Mutating a minibinder against an Aquimarina TPM domain-containing protein

The target is a TPM domain-containing protein from Aquimarina: MTEYNSKSVECQNLDFGKIIESKFVYDYESILSIRERKNLEETISKFRHDTGNEILIVTTHSIGRFPDFRSYAMSLGDIYSQEVKNDNIIIIVISKILKKVEITTSDKSKETLTDDFCKIVIYESFLPEFKKGNFYNGIEKGLAEIITKWK

Starting minibinder: NRKIIKLALEFAMLVKNFDEETKKIFIKKAKELGFTEEEAKEYWKRLIKGAYAYETGGKFKAISPN

The predicted pose of the binder on its target:
């Protein structure tokens, strides 16, 4: 028995009331401890308060029907910027199981967080730690670089 | 305060087809979160843009490893 027809039913049964106090860090792969997630939430919240700049972190095992990770991340950026009424945003999407990481910038945030800078964060902060299974350390390290640059 | 990004993330993970029935469920859930039907429809449109590879005009750019 396949689940293809049951996906519409599963969508109806989604329990949105069990999603706990996430504003900036949506760790759907459970690669962060509760303490690690809260630490990142506090860091991102403080940065937003101080600068008005928004950072969203998502970990996911699936991009569903999206054709590629780029389209997935760009769609999330479009939705998030509309929700927060602010184009000074970036979105960091990580998939442990798909072995993917992306930084999605807007026209505004890329003025400071350039393509070259984002590649440095990915190659020097994220990937070395992620390859060791140290997701929090990589995220924390890269986030510190982003925060320093984007003040 | 509004949680539409959370709804979008969960739909993207769990839904195999972005069809009319799925749209109705999205709108219903968004209204339960406090959005108007118009707001929910607009967010649905933004969600499916990426799923169907619609051109967005380049407002966002994704950076990944080479």
């Amino acid at each position: 028995m396949t689940e293809y027809n049951s996906k519409s039913v599963e969508c109806q049964n989604l329990d949105f009331g069990k999603i706990i106090e996430s504003k900036f860090v949506y760790d759907y792969e459970s690669i962060l401890s509760i303490r690690e997630r809260k630490n990142l939430e506090e860091t991102i919240s403080k940065f937003r308060h101080d600068t008005g700049n928004e950072i969203l972190i998502v970990t996911t095992h699936s991009i569903g029907r999206f054709p590629d990770f780029r389209s997935y991340a760009m769609s999330l950026g479009d939705i998030y910027s509309q929700e927060v009424k602010n184009d000074n945003i970036i979105i960091i999407v990580i998939s442990k199981i798909l072995k993917k990481v992306e930084i999605t910038t807007s026209d505004k945030s890329k003025e400071t967080l350039t393509d070259d800078f984002c590649k440095i964060v990915i190659y020097e902060s994220f990937l070395p730690e992620f390859k060791k299974g140290n997701f929090y350390n990589g995220i924390e390290k890269g986030l510190a670089e982003i925060i320093t640059k984007w003040k | 305060n509004r949680k539409i990004i959370k709804l979008a993330l969960e739909f993207a993970m769990l839904v195999k087809n972005f069809d009319e029935e799925t749209k109705k469920i999205f709108i219903k859930k968004a209204k339960e979160l406090g959005f108007t039907e118009e707001e929910a429809k607009e967010y649905w449109k933004r969600l499916i843009k990426g799923a169907y590879a619609y051109e967005t005009g380049g407002k966002f750019k994704a950076i990944s490893p080479n």

All structures and binding outcomes below were computed, and none was measured.

1. I63L left predicted affinity about the same. In the binder's strand, Ile63 had paired its backbone with target Ile103 and rested against Asp115, Cys118 and Lys119. Leucine only grazed Ile103, though a new hydrogen bond from binder Ser64 to target Glu102 may have compensated. The starting design remained the incumbent.

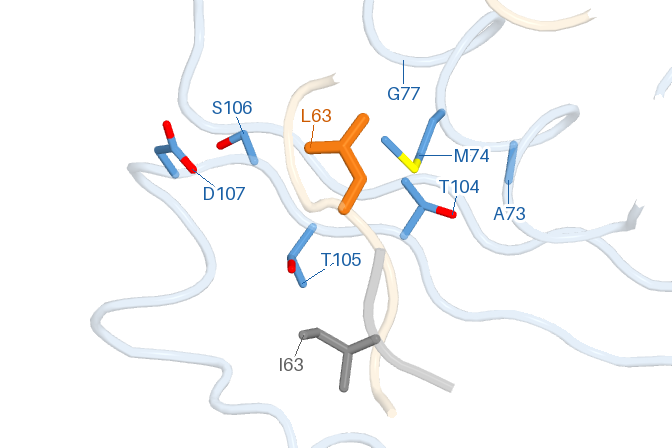
I63L near target Met74 and Thr104 to Asp107, with the old binder overlaid on the new pose (old side chain gray, new orange, target blue). In every panel, a dashed line is a polar contact in that particular model; the text goes by what most predictions agree on, which may be fewer bonds.

2. E10R+I25S+A51G+P65I was a far poorer predicted binder, with no reliable docking position. Binder Glu10 had hydrogen-bonded to target Tyr28, Ile25 had met Cys11 and Gln12, Ala51 had touched Phe66, and Pro65 had lain against Val101, Ile122, Tyr123 and Leu127. Reversing a charge, shrinking nonpolar side chains or freeing the backbone could each have been responsible.

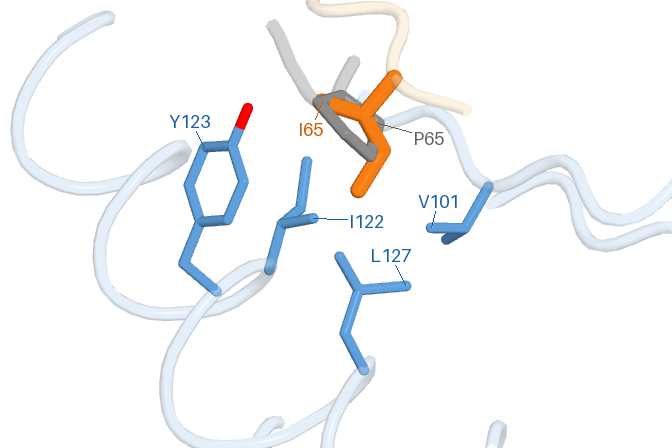
P65I with target Val101, Ile122, Tyr123 and Leu127.

3. A8M raised predicted affinity greatly and became the incumbent. Ala8, in the binder's first helix, had reached only target Ile79, whereas methionine extended to Glu83 too. The pose shifted, and binder Met13 gained a backbone hydrogen bond with target Gly64. The long, flexible side chain probably covered more of the target helix and helped reseat the binder.

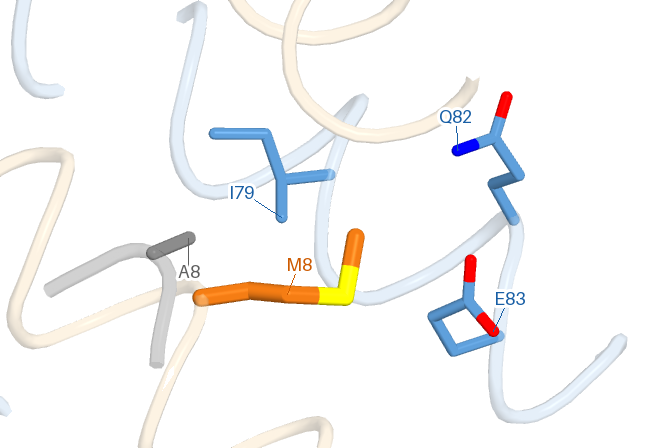
A8M with target Ile79, Gln82 and Glu83.

4. R46L came out far behind in the prediction. In the incumbent, Arg46 of the binder's third helix formed a salt bridge with target Glu83 and a backbone hydrogen bond to Gln82. Leucine offered only nonpolar contact with Ile79 and Gln82, and the pose moved, separating binder Met8 from Glu83. The positive charge likely helped hold this arrangement.

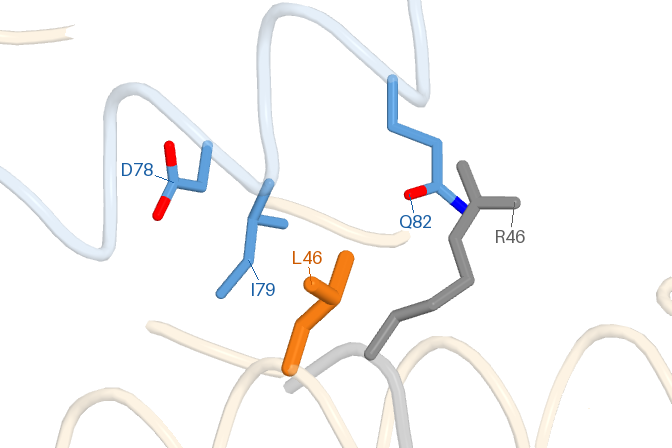
R46L near target Asp78, Ile79 and Gln82, with the old binder overlaid on the new pose.

5. K6L+K49R made no appreciable difference to predicted affinity and was not kept. Binder Lys6 had touched target Tyr26, and leucine added Ile19, Ile20 and Tyr28. Position 49 only brushed target Gln82 with either side chain. The broader hydrophobic contact brought no evident benefit.

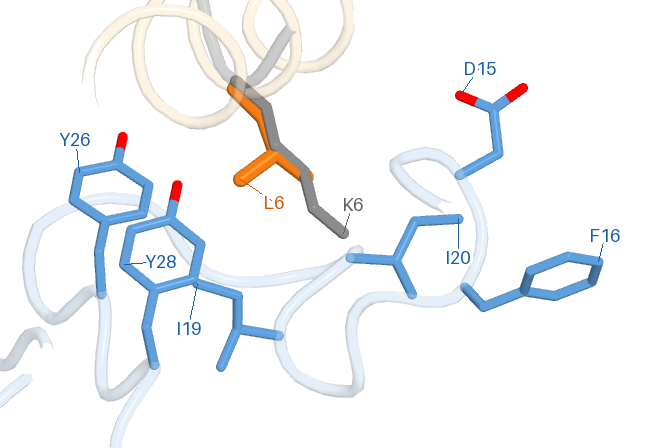
K6L with target Ile19, Ile20, Tyr26 and Tyr28.

6. A51V+K61S was a better predicted binder and took over as incumbent. Binder Val51 kept alanine's contacts with target Phe66 and Ser75. In the strand, Lys61 had formed a salt bridge with target Asp115 but sat near the positive Lys110. Serine gave up that bridge, hydrogen-bonded to Lys110 and stayed paired with Thr105. Relief of repulsion is plausible, although neither mutation was tested alone.

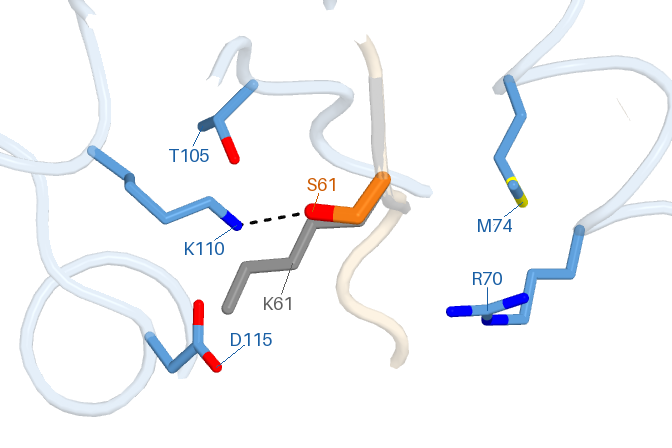
K61S with target Thr105, Lys110 and Asp115.

7. G50M+Y52Q lowered predicted affinity sharply. In the binder's third helix, Gly50 had made a backbone hydrogen bond to target Ser75, while methionine instead met Asp78, Ile79 and Gln82. Gln52 lost the tyrosine's contact with target Arg65, and binder Arg46 let go of Gln82. Added bulk may have displaced the helix, or the aromatic ring may have been missed.

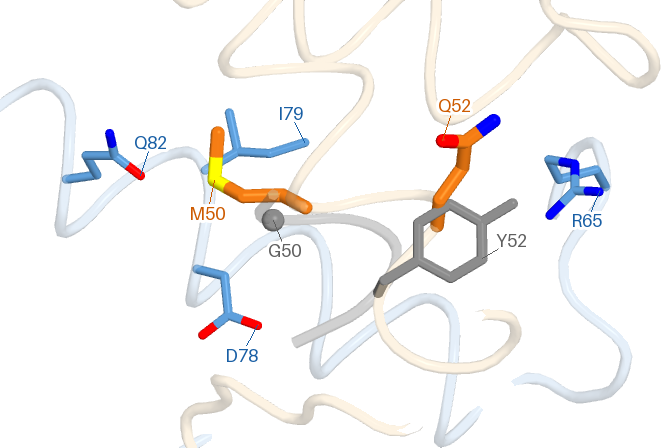
G50M+Y52Q with target Arg65, Asp78, Ile79 and Gln82.

8. L9F+V15A+A62S+I63V came out ahead in the prediction, giving a new incumbent. Binder Leu9 had by then touched only target Tyr26, but phenylalanine also reached Tyr28, Leu56, Leu76, Ile79 and Tyr80, a hydrophobic patch well suited to a ring. Binder Ser62 added hydrogen bonds to target Glu102 and, through its backbone, Arg70. Ala15 and Val63 preserved their predecessors' contacts. Phe9 and Ser62 were the likeliest contributors, though their effects were not separated.

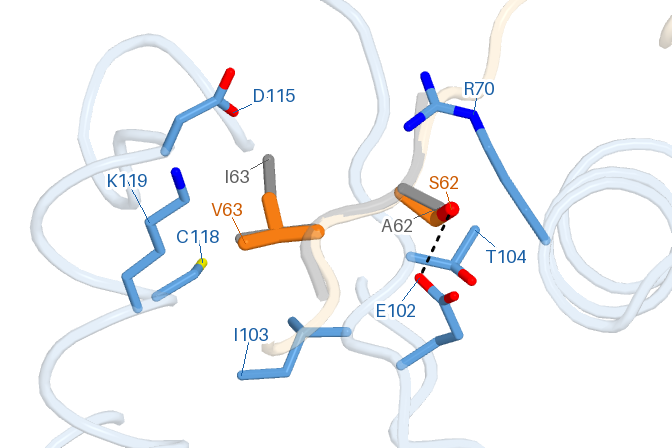
I63V+A62S with target Arg70, Glu102, Ile103, Asp115 and Cys118.

9. A12E+F18I+K29W+F60S was a much poorer predicted binder and adopted a different pose. Binder Phe60 had nestled among target Gly77, Asp78, Ser81, Ile89 and Thr104 to Ser106, whereas serine merely hydrogen-bonded to Glu102. Where binder Ala12 had made only glancing contact, glutamate bonded to target Ser62 and Tyr72. Ile18 loosened the contact with target Arg65, and position 29 stayed off the interface. Emptying the Phe60 pocket was one likely cause.

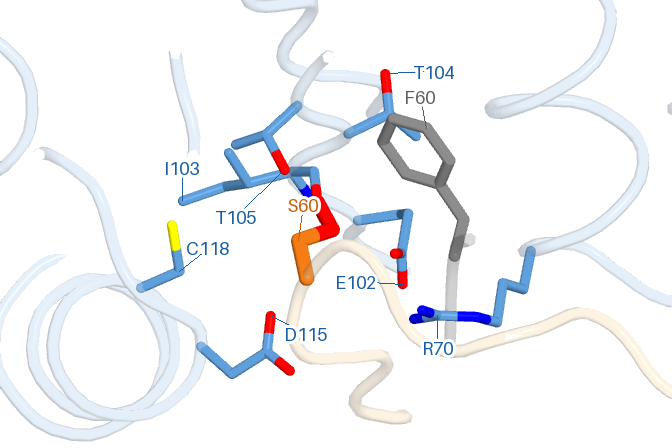
F60S near target Arg70, Glu102, Ile103 and Thr104, with the old binder overlaid on the new pose.

10. With K6R+F11Y+A12K+K59I, predicted affinity fell steeply. Binder Ile59 could not keep lysine's salt bridge to target Asp87, and Lys12 brought bulk and charge against target Phe66, Ser75 and Ile79. Arg6 traded a backbone hydrogen bond to target Tyr28 for a bond to Ser22, while position 11 made no lasting contact. Either the lost bridge or crowding at position 12 could account for the decline.

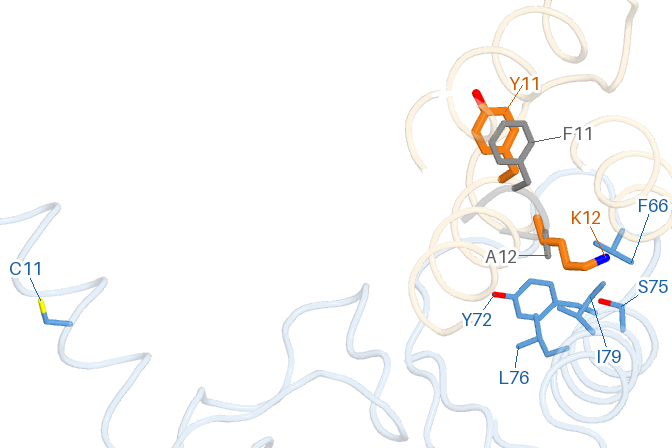
A12K+F11Y with target Phe66, Tyr72, Ser75 and Ile79.

11. L47Y+F60L finished far behind the incumbent in the prediction. Binder Tyr47 touched target Ile79 as leucine had. Leu60 stayed in the pocket but no longer reached target Ser81, Ile89 or Thr105, and binder Lys59 lost its bridge to Asp87. An underfilled pocket may have loosened the neighbouring loop, although the larger Tyr47 could also have interfered.

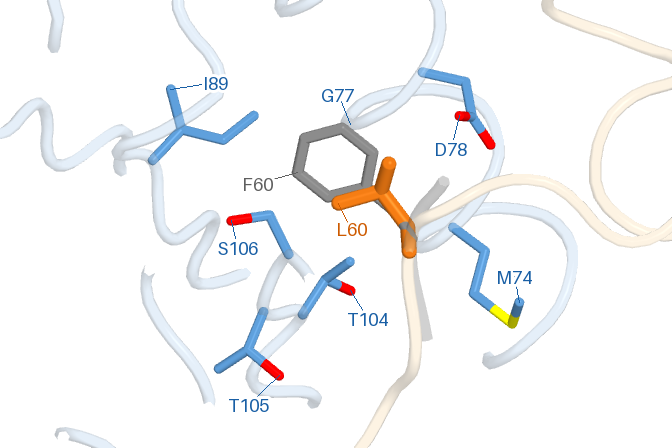
F60L with target Gly77, Asp78, Ile89, Thr104 and Ser106.

12. F11Y+P65V was about level in predicted affinity, so the incumbent stayed. Binder position 11 again had no stable partner. Val65 retained proline's contacts with target Ile122 and Tyr123 and gained Lys119, but lost Val101, Leu127 and a backbone hydrogen bond to Tyr123. Proline therefore seemed replaceable here.

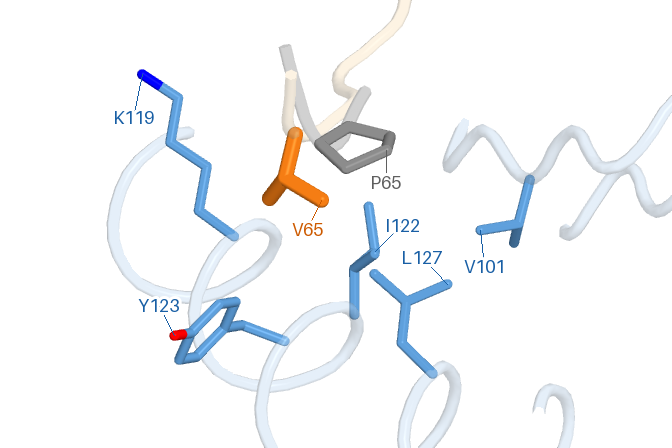
P65V with target Val101, Lys119, Ile122, Tyr123 and Leu127.

13. K29L+G58E+K59R+F60Y decreased predicted affinity greatly. Binder Arg59 kept the charge but lost lysine's bonds to target Asp78, Asp87 and Asp107. Tyr60 held most of phenylalanine's contacts, apart from target Thr104. Position 58 only skimmed the target before and after, and position 29 remained away from it. Replacing the flexible glycine or accommodating tyrosine's hydroxyl may have distorted the loop.

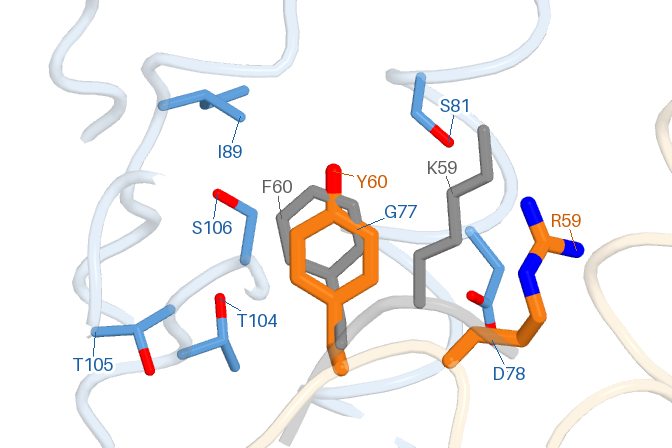
F60Y+K59R with target Gly77, Asp78, Ser81, Ile89 and Ser106.

14. For I5V+F9W+A12E+Y54L, predicted affinity was much lower. Binder Leu54 lost the tyrosine's contacts with target Phe66, Pro67, Ser71 and Met74. Trp9 reached target Val58 and Ile91 and hydrogen-bonded to Leu76, but left Tyr28 and Leu56. Val5 added target Ile79, and Glu12 bonded to Ser75 beside the nonpolar Phe66 and Ile79. The new contacts apparently could not offset the lost ring at position 54 or the charge at position 12.

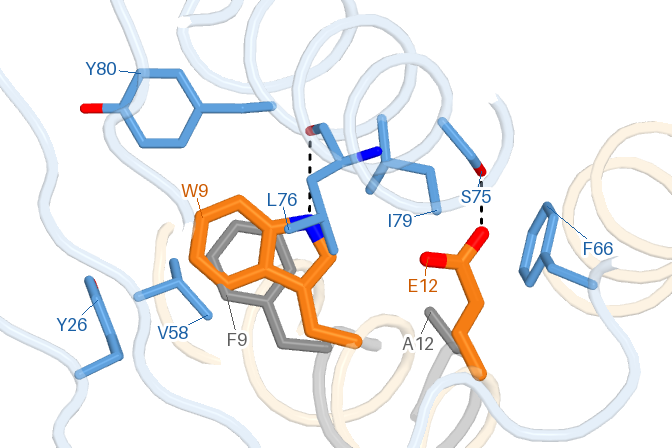
F9W+A12E with target Tyr26, Val58, Phe66, Ser75, Leu76 and Ile79.

15. A12I+F60W was a poorer predicted binder. Binder Ile12 pressed against target Phe66, Tyr72, Leu76 and Ile79, which alanine had only brushed. Trp60 kept phenylalanine's partners, adding target Met74 and a hydrogen bond to Asp78. These gains did not explain the outcome, but binder Met13 lost target His61 and Arg46 lost its bond to Gln82, suggesting that the bulk disturbed the fit elsewhere.

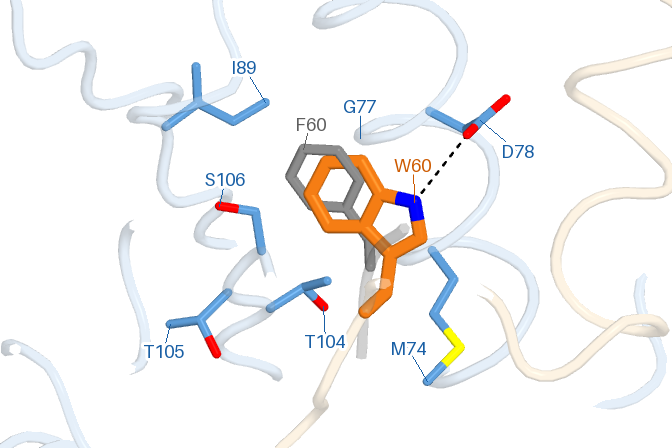
F60W with target Met74, Gly77, Asp78, Ile89 and Thr104.

16. N17D left predicted affinity essentially unchanged and was set aside. This binder loop position only grazed target Arg65 as either residue. The added negative charge formed no salt bridge, so mere proximity to an arginine seemed insufficient.

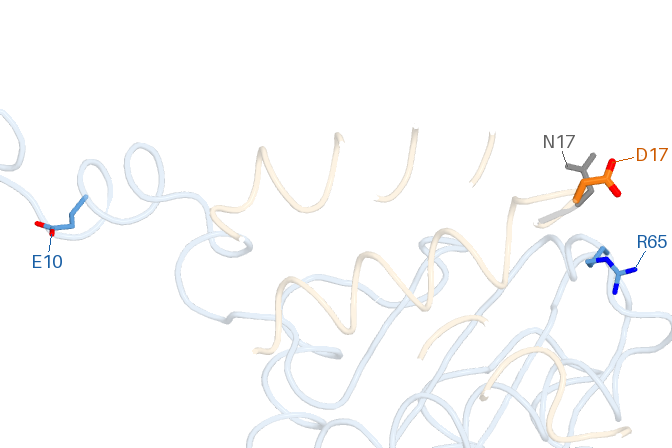
N17D with target Glu10 and Arg65.

17. F18P+S62A came out well behind in the prediction, by a large margin. Binder Pro18 lost phenylalanine's contact with target Arg65. Ala62 kept the backbone bond to target Arg70 and touched Met74, but lacked the hydroxyl that had bonded to Glu102. Either loss could have mattered, as could proline's constraint on the loop.

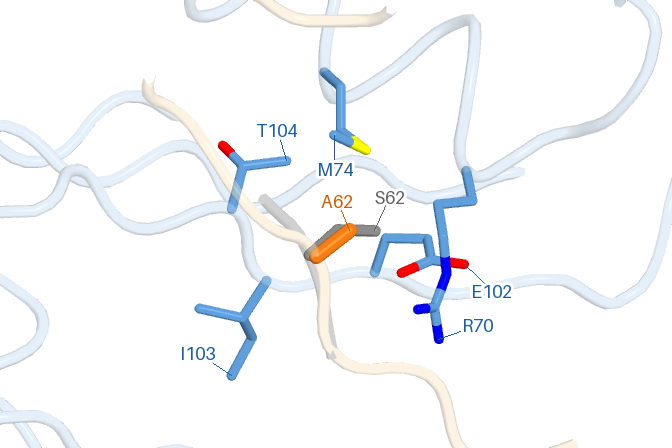
S62A with target Arg70, Met74, Glu102 and Thr104.

The best design was variant 8, a far better predicted binder than the start, with a confidently modelled interface. It carried A8M+L9F+V15A+A51V+K61S+A62S+I63V.

Final sequence: NRKIIKLMFEFAMLAKNFDEETKKIFIKKAKELGFTEEEAKEYWKRLIKGVYAYETGGKFSSVSPN

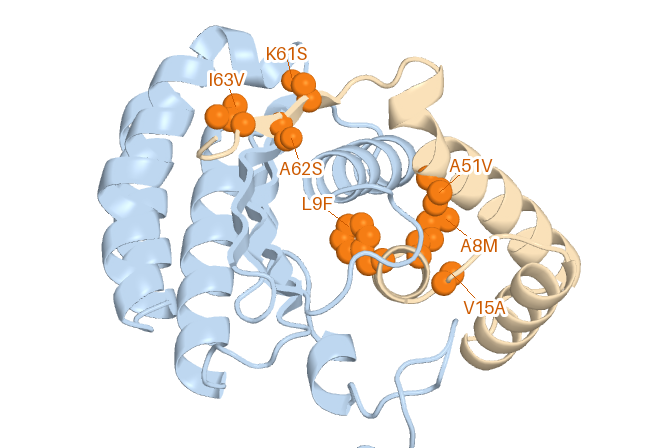
The final complex, with the target pale blue, the binder pale orange and side chains that differ from the start as orange spheres.

On the binder's first helix, the predictions favor a long nonpolar Met8 across target Ile79 and Glu83, and an aromatic Phe9 in the patch around Tyr26, Leu76 and Tyr80. On the third helix, they favor a positive Arg46 facing target Glu83, with Tyr52 against Arg65 and Tyr54 against Phe66. In the binder's last loop and strand, they favor Lys59 beside target Asp87, Phe60 in the pocket between Gly77 and Thr104, small polar serines at 61 and 62 for Lys110 and Glu102, and Val63 paired with Ile103.

Only Met8 and Arg46 among these were shown to matter by single mutations, so the other preferences are less certain. The predictions argue against removing the charge at binder position 46, enlarging Ala12 or Gly50, and replacing Phe60 with anything smaller, larger or more polar.